# Substitutions in a minibinder against the Pam3 baseplate plug gp18

The binder covered a surface made of exposed strand edges, neighbouring loops and a hydrophobic patch on a cyanophage protein containing the Pam3 baseplate plug gp18 domain. In the starting model, the first and third strands of the 63-residue binder paired with the target through backbone hydrogen bonds. All structures and binding outcomes below were computed, not measured.

Target sequence: MKYQIVLPVTANGSVSFDLDEIAIDFSWRTLRNGSMICDITTNDGENESKIGGRACVNLSPLLWESPWKSGKGNLYFMDKTGNDDPRYSEFNDRFILVYDDAYVFEGQGYAGD

Starting binder: QYVRPFAYDDDDDWYVLYVDEEDLKEASEKPDSVAFIALIVDKNGNVVKEIIVTYKNDDYDNQ

The two are predicted to dock like this:
């Protein structure tokens, strides 16, 4: 199931929520050139994961491999109208944060080369 | 050609984590963490469940 996570339109902020028994803390910051980075903490009740300084790139799985026990699911930003990386000024209207609880990381978004 | 982002493809079910407009505005204006009840809404407008969402505005470090 895919969830759109509604964000406040701020250059820097965070959102926390529990979905599928997974606690997620997602924070974003906007750099001087307007690009965004994020920090993510997840806890599924058994495993806690902390990932910092991850670049917010369109459709790139922010957690890479899923950090929780099932090994499925991820977060990514999506440009609803084009192929640009997210900017906070157009949150929810153009750029949405997606939680996809069935996402399978098999190198499709992996830029190993 | 540009109807919707590809994450809105026809065969996927979507939920939206809906927050009332006034609550979202409050989250964007306050420096402290604020918690609201958010509605998980399906593509037909049906409320599936309610969850607690917490937002924090970090712009106040320089503003």
């Amino acid at each position: 199931m895919k969830y759109q996570i509604v964000l406040p339109v701020t250059a820097n902020g965070s959102v926390s929520f529990d979905l599928d028994e997974i606690a997620i803390d997602f924070s974003w910051r906007t750099l001087r050139n307007g690009s965004m980075i994020c920090d993510i903490t997840t806890n599924d009740g058994e495993n806690e994961s902390k990932i910092g300084g991850r670049a917010c790139v369109n459709l790139s799985p922010l957690l890479w491999e899923s950090p929780w026990k099932s090994g499925k699911g991820n977060l990514y930003f999506m440009d609803k109208t084009g192929n640009d990386d997210p900017r906070y000024s157009e949150f929810n209207d153009r750029f949405i944060l997606v939680y996809d609880d069935a996402y399978v990381f098999e190198g499709q978004g992996y830029a190993g080369d | 050609q540009y109807v919707r982002p590809f994450a809105y493809d026809d065969d996927d079910d979507w939920y939206v984590l809906y927050v009332d407009e006034e609550d979202l505005k409050e989250a964007s204006e306050k420096p402290d963490s604020v918690a609201f009840i958010a509605l998980i809404v399906d593509k037909n407008g049906n409320v599936v469940k309610e969850i607690i969402v917490t937002y924090k505005n970090d712009d106040y470090d320089n503003q």

Each variant was made from, and compared with, the best design up to that point, called the template. All substitutions were in the binder, and target residues are labelled as such.

## 1. A27E and D59E

After A27E and D59E, the binder was predicted to hold the target far more loosely than the template did. No reliable complex emerged. Helix residue A27 had grazed target P8, while loop residue D59 had packed on target T10 and A11 and hydrogen-bonded to A11 and N12. A longer acid may have overshot those partners, or a charge beside the proline may have been unfavourable.

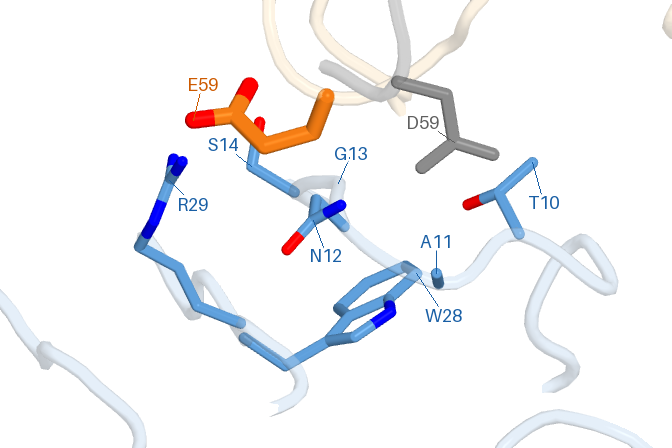
D59E, overlaid on the template's pose near target T10, A11 and N12, with the old side chain gray, the new one orange and target residues blue. Here and below, any dashes link polar atoms that lie close in one sampled model; some don't hold up in repeat predictions, and the text doesn't count them.

## 2. R4K and D58K

Swapping in R4K and D58K left predicted binding about the same. Neither residue at loop position 4 made steady contact. K58 kept the backbone hydrogen bond to target N12 and the packing on N12 and G13, and added a hydrogen bond to target S27. Binder F6 also reached target K80. Because main-chain pairing depends little on the side chain, it plausibly survived the charge reversal.

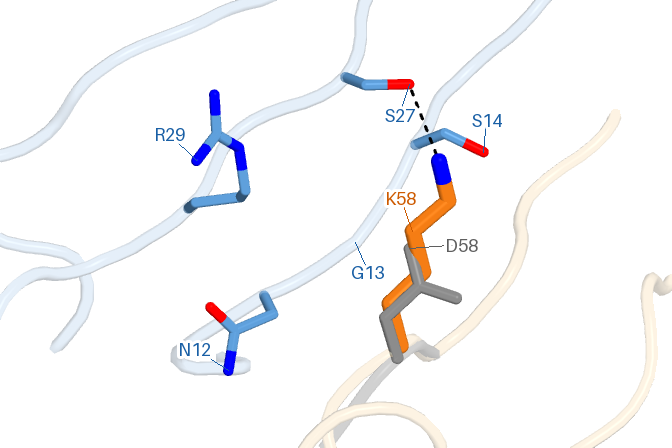
D58K with target N12, G13 and S27.

## 3. P5Y, W14D and N57L

For P5Y, W14D and N57L, the prediction was much weaker binding. The binder could not be placed with confidence. P5 had lacked steady contact and N57 had rested on target T10, but first-strand W14 had covered target K2, M78, I96 and V98. Exchanging its large ring for a small charged group on a mostly hydrophobic patch was the likeliest cause, although it was not tested alone.

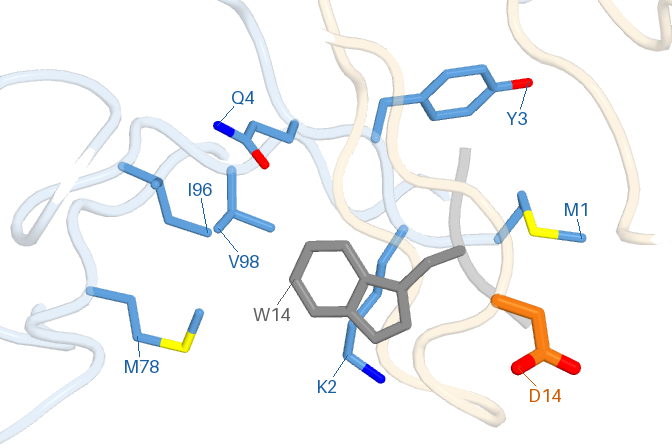
W14D, overlaid on the template's pose, with target K2, M78, I96 and V98.

## 4. A7Y and D12Y

With A7Y and D12Y, the modelled hold on the target loosened. The binding geometry became uncertain. Loop residue D12 had formed a salt bridge with target K2, which neutral tyrosine cannot replace. A7 had only brushed target K2, Y76 and M78, and a ring there may have caused crowding.

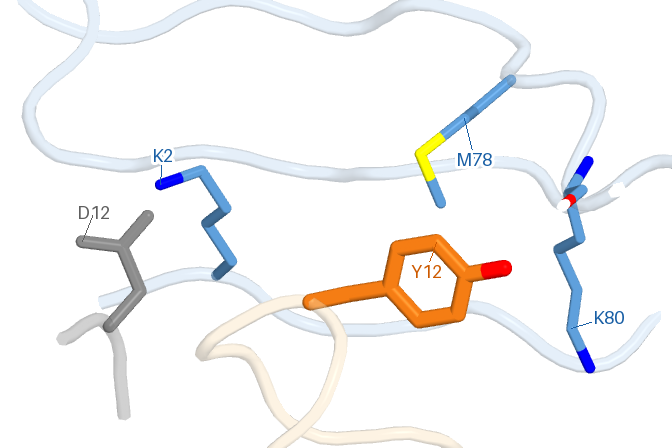
D12Y, overlaid on the template's pose, with target K2, M78 and K80.

## 5. W14Y, Y15F and Y55V

Introducing W14Y, Y15F and Y55V gave a weaker predicted binder. No dependable arrangement was found. Tyrosine offered the W14 patch a smaller ring, and Y15, which had lain against target M1 and Y3, lost its hydroxyl. Third-strand Y55 had packed on target V6, P8 and V15 and hydrogen-bonded to the V6 backbone. Valine lacks both its reach and its hydroxyl, so several losses may have combined.

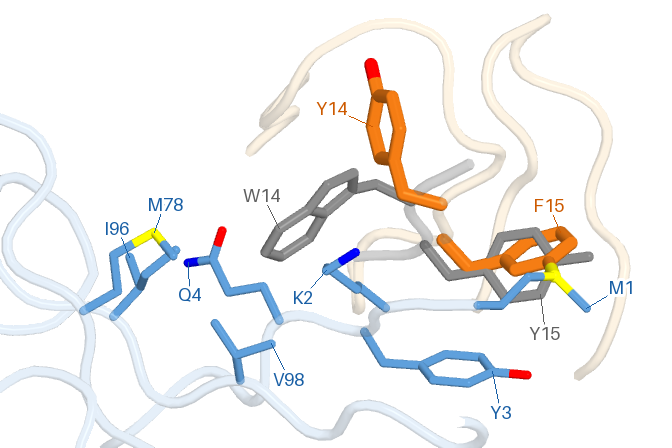
Y15F and W14Y with target M1, Y3, M78, I96 and V98.

## 6. I51W and N57R

The result for I51W and N57R was a large expected loss of binding. The model did not settle on a trustworthy complex. In the third strand, I51 had packed on target L19 and N57 on target T10. Both replacements were considerably larger and may not have fitted beside the paired strands.

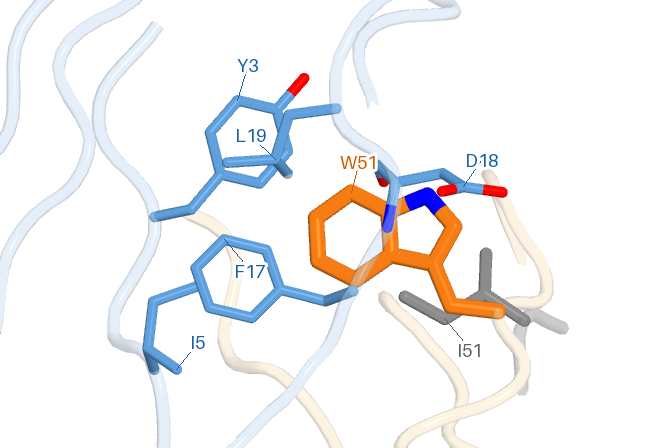
I51W with target F17, D18 and L19.

## 7. L17H, K56Y and D58N

After L17H, K56Y and D58N, the computed grip was looser than the template's. The binder's placement was unresolved. The original residues had made backbone hydrogen bonds to target Q4, S14 and N12, respectively, which the replacements could in principle retain. L17 had also packed on target I5, a nonpolar contact that histidine may have suited less well.

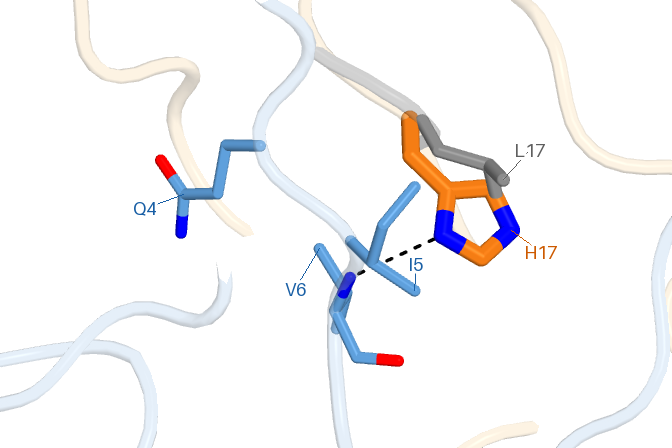
L17H with target Q4, I5 and V6.

## 8. F6S, A38G and D58L

Swapping in F6S, A38G and D58L produced a stronger predicted binder. F6 had packed on target L59, whereas S6 only skimmed target K2, L59 and M78. Second-strand position 38 remained without steady contact, and L58 preserved the interactions with target N12 and G13. The new contacts arose elsewhere: binder P5 on target Y76 and Y103, and binder Y8 on target K80. Removing the phenyl ring may have let the N-terminal loop settle differently, but no substitution was isolated. This variant became the template.

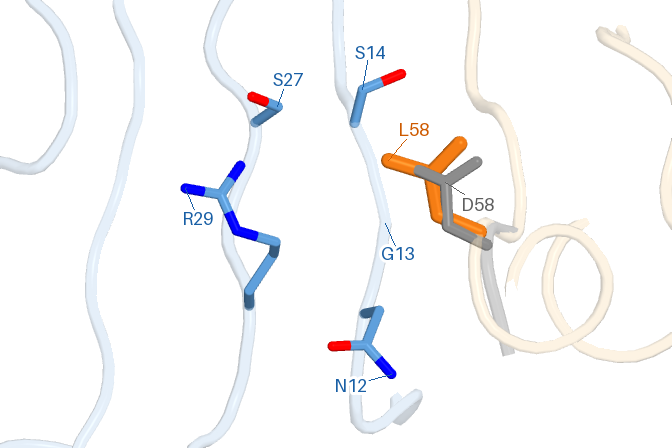
D58L with target N12, G13 and S27.

## 9. D13Y, L17M and Y55R

For D13Y, L17M and Y55R, the outlook was far weaker predicted binding. No credible complex was obtained. D13 had touched target M1 and paired with the target K2 backbone, and L17 had packed on target I5 and V6. Arginine at 55 put a flexible, charged chain where a ring had met target V6, P8 and V15, probably a poor match for those nonpolar residues.

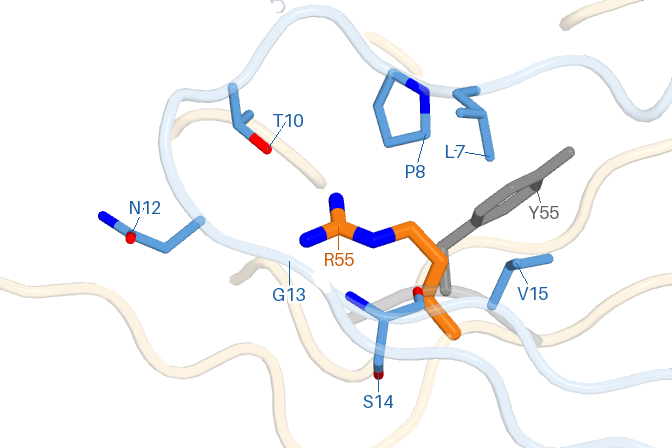
Y55R, overlaid on the template's pose, with target P8, T10 and V15.

## 10. Y2F, L17I and D59T

With Y2F, L17I and D59T, the binder was expected to hold on less tightly. F2 lost the tyrosine's contact with target P61, and I17 kept target Q4 and I5 but lost V6. T59 hydrogen-bonded to target T10 and the N12 backbone, but no longer packed on T10 or A11. Binder A27 gained target P8, and binder N57 bonded to target T10. These gains apparently did not offset the losses, which included binder P5, Y8 and L24 leaving target Y76, K80 and L7, respectively.

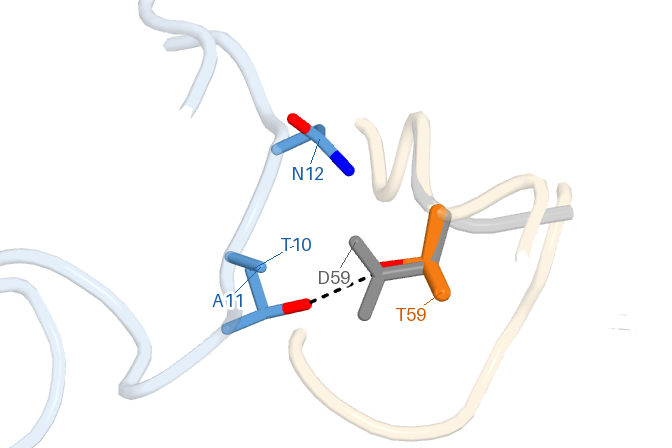
D59T with target T10, A11 and N12.

## 11. A7W, Y8W and V53N

Introducing A7W, Y8W and V53N made the binder much weaker in the prediction. W7 only grazed target M78, as alanine had, and W8 lost the tyrosine's packing on target M78 and K80. Third-strand N53 and binder L17 gained target F17, but binder P5 left target Y76 and Y103, and W14 left target Y3. Adjacent tryptophans may have displaced the loop, and asparagine generally favours strands less than valine does.

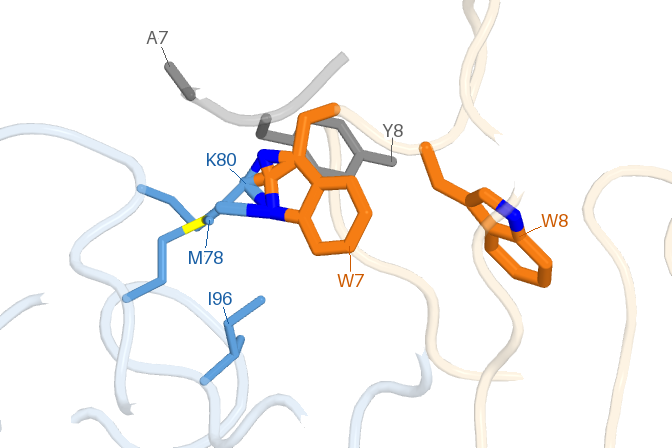
Y8W and A7W with target M78, K80 and I96, the template overlaid on the variant's pose.

## 12. L24I and N57Q

The modelled result for L24I and N57Q was poorer binding. In the helix, I24 still packed on target V6, L7 and P8, but Q57 only brushed target T10, N12 and G13, where asparagine had packed on T10. The binder shifted, and its P5, Y8 and L17 lost target Y103, K80 and V6, respectively. Altered branching or extra length may thus have disturbed distant contacts.

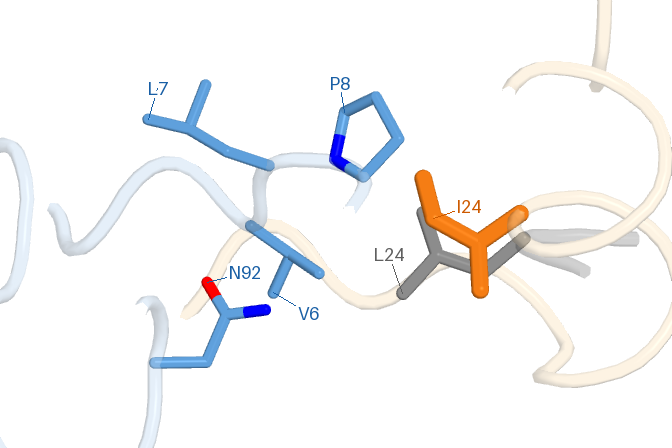
L24I with target V6, L7 and P8.

## 13. V3P, Y8F and V16L

After V3P, Y8F and V16L, the predicted hold was about as tight as the template's. P3 lost target E106 and F8 lost target M78 and K80, while first-strand L16 packed on target Q4 as valine had. Binder P5 also left target Y76, and L17 left target V6. The contacts did not explain the unchanged outcome, but suggested that Y8 packing was dispensable here.

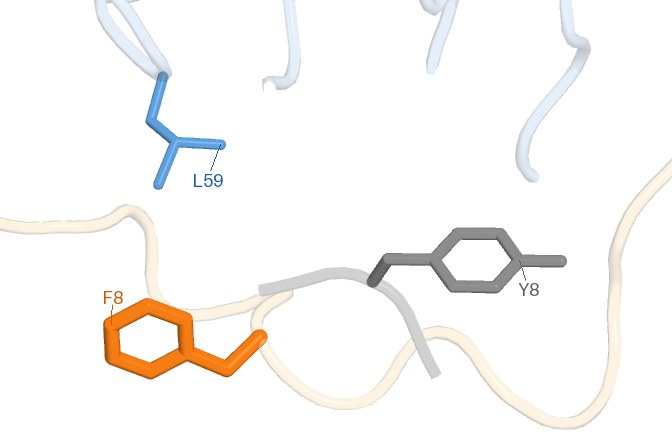
Y8F with target L59, the template overlaid on the variant's pose.

## 14. V16L, V34L and L58K

Swapping in V16L, V34L and L58K strengthened predicted binding. L16 stayed on target Q4, and second-strand position 34 still made no steady contact. K58 kept target N12 and G13 and hydrogen-bonded to target S27, which leucine's side chain cannot do. Binder I40 gained target L19, while L24 lost target L7. The S27 bond may have helped, but it had also appeared in variant 2 without a net benefit. This variant became the template.

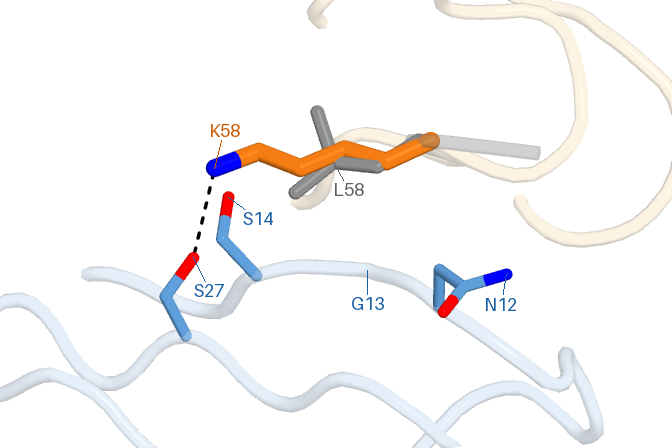
L58K with target N12, G13 and S27.

## 15. R4K and D10K

For R4K and D10K, the prediction was better binding. R4 had packed and made a backbone hydrogen bond at target N83, whereas K4 packed on target L59. Binder Y2 gained target W64 and F105, and loop position 10 remained without steady contact. The added aromatic packing may have contributed, as may a more positive charge facing an acidic target. R4K had been part of a neutral pair in variant 2, so its own share was unclear. This variant became the template.

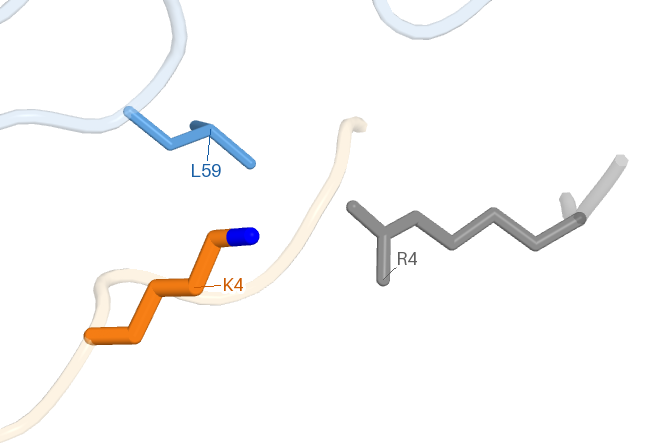
R4K with target L59, the previous template overlaid on the variant's pose.

## 16. I40H and N57G

With I40H and N57G, the computed hold on the target was far looser. No position for the binder was well supported. Second-strand I40 had packed on target Y3 and L19, a largely nonpolar site that histidine probably matched poorly. Glycine removed the side chain resting on target T10 and may have loosened the third strand.

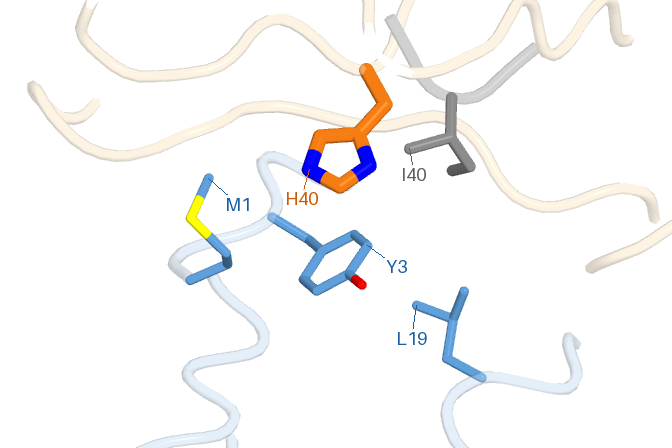
I40H, overlaid on the template's pose, with target M1, Y3 and L19.

## 17. W14M, L24P and Y55F

Introducing W14M, L24P and Y55F gave a far weaker predicted binder. The complex could not be modelled reliably. Methionine offered less surface than tryptophan to target K2, Y3, M78, I96 and V98. Proline may have distorted the helix facing target V6 and P8, and F55 lacked the hydroxyl needed to bond to the V6 backbone. Any of these could have been responsible.

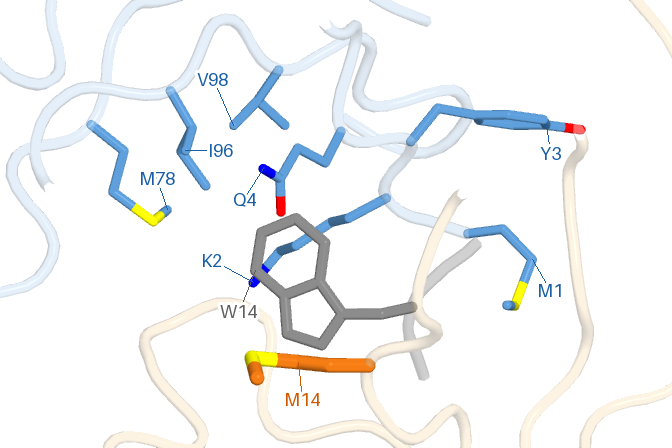
W14M, overlaid on the template's pose, with target Y3, M78, I96 and V98.

## Final design and target preferences

Variant 15 was the best design overall. It carried R4K, F6S, D10K, V16L, V34L, A38G and D58K, had a confidently modelled interface, and was predicted to bind far better than the start.

Final binder: QYVKPSAYDKDDDWYLLYVDEEDLKEASEKPDSLAFIGLIVDKNGNVVKEIIVTYKNKDYDNQ

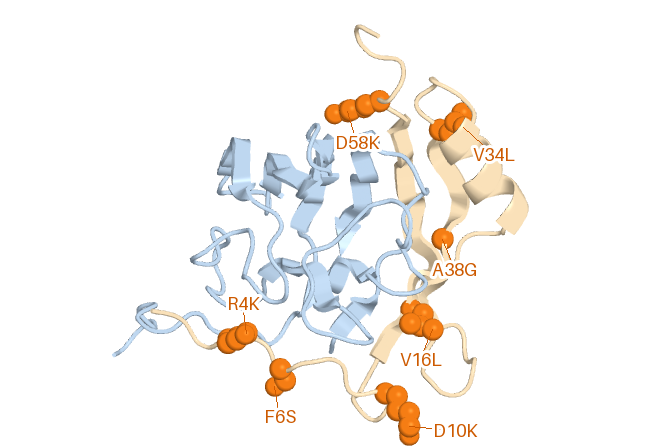
The whole final complex, with the target pale blue, the binder pale orange and side chains differing from the start as orange spheres.

Because substitutions were always combined, preferences at single positions remain inferences. The predictions favoured keeping backbone pairing from binder D13, Y15 and L17 to target K2 and Q4, and from binder T54, K56 and K58 to target S16, S14 and N12.

Around that framework, they favoured a large aromatic, W14, on target M78, I96 and V98, and a hydroxyl-bearing ring, Y55, at target V6, P8 and V15. Aliphatic binder L17 and L24 suited target I5, V6 and P8, as I40 and I51 suited target L19. Short polar side chains were preferred at binder N57 and D59 beside target T10 to N12, and an acid at D12 opposite target K2. Position 58 tolerated varied chemistry, with lysine reaching target S27. Gains coincided with new N-terminal packing by binder P5 on target Y76 and Y103, and by binder Y2 on target W64 and F105.

The predictions disfavoured every variant that replaced binder W14, L17, L24, Y55, N57 or D59, even conservatively. They also argued against polar groups on the hydrophobic contacts and bulky rings at binder positions 7 and 51.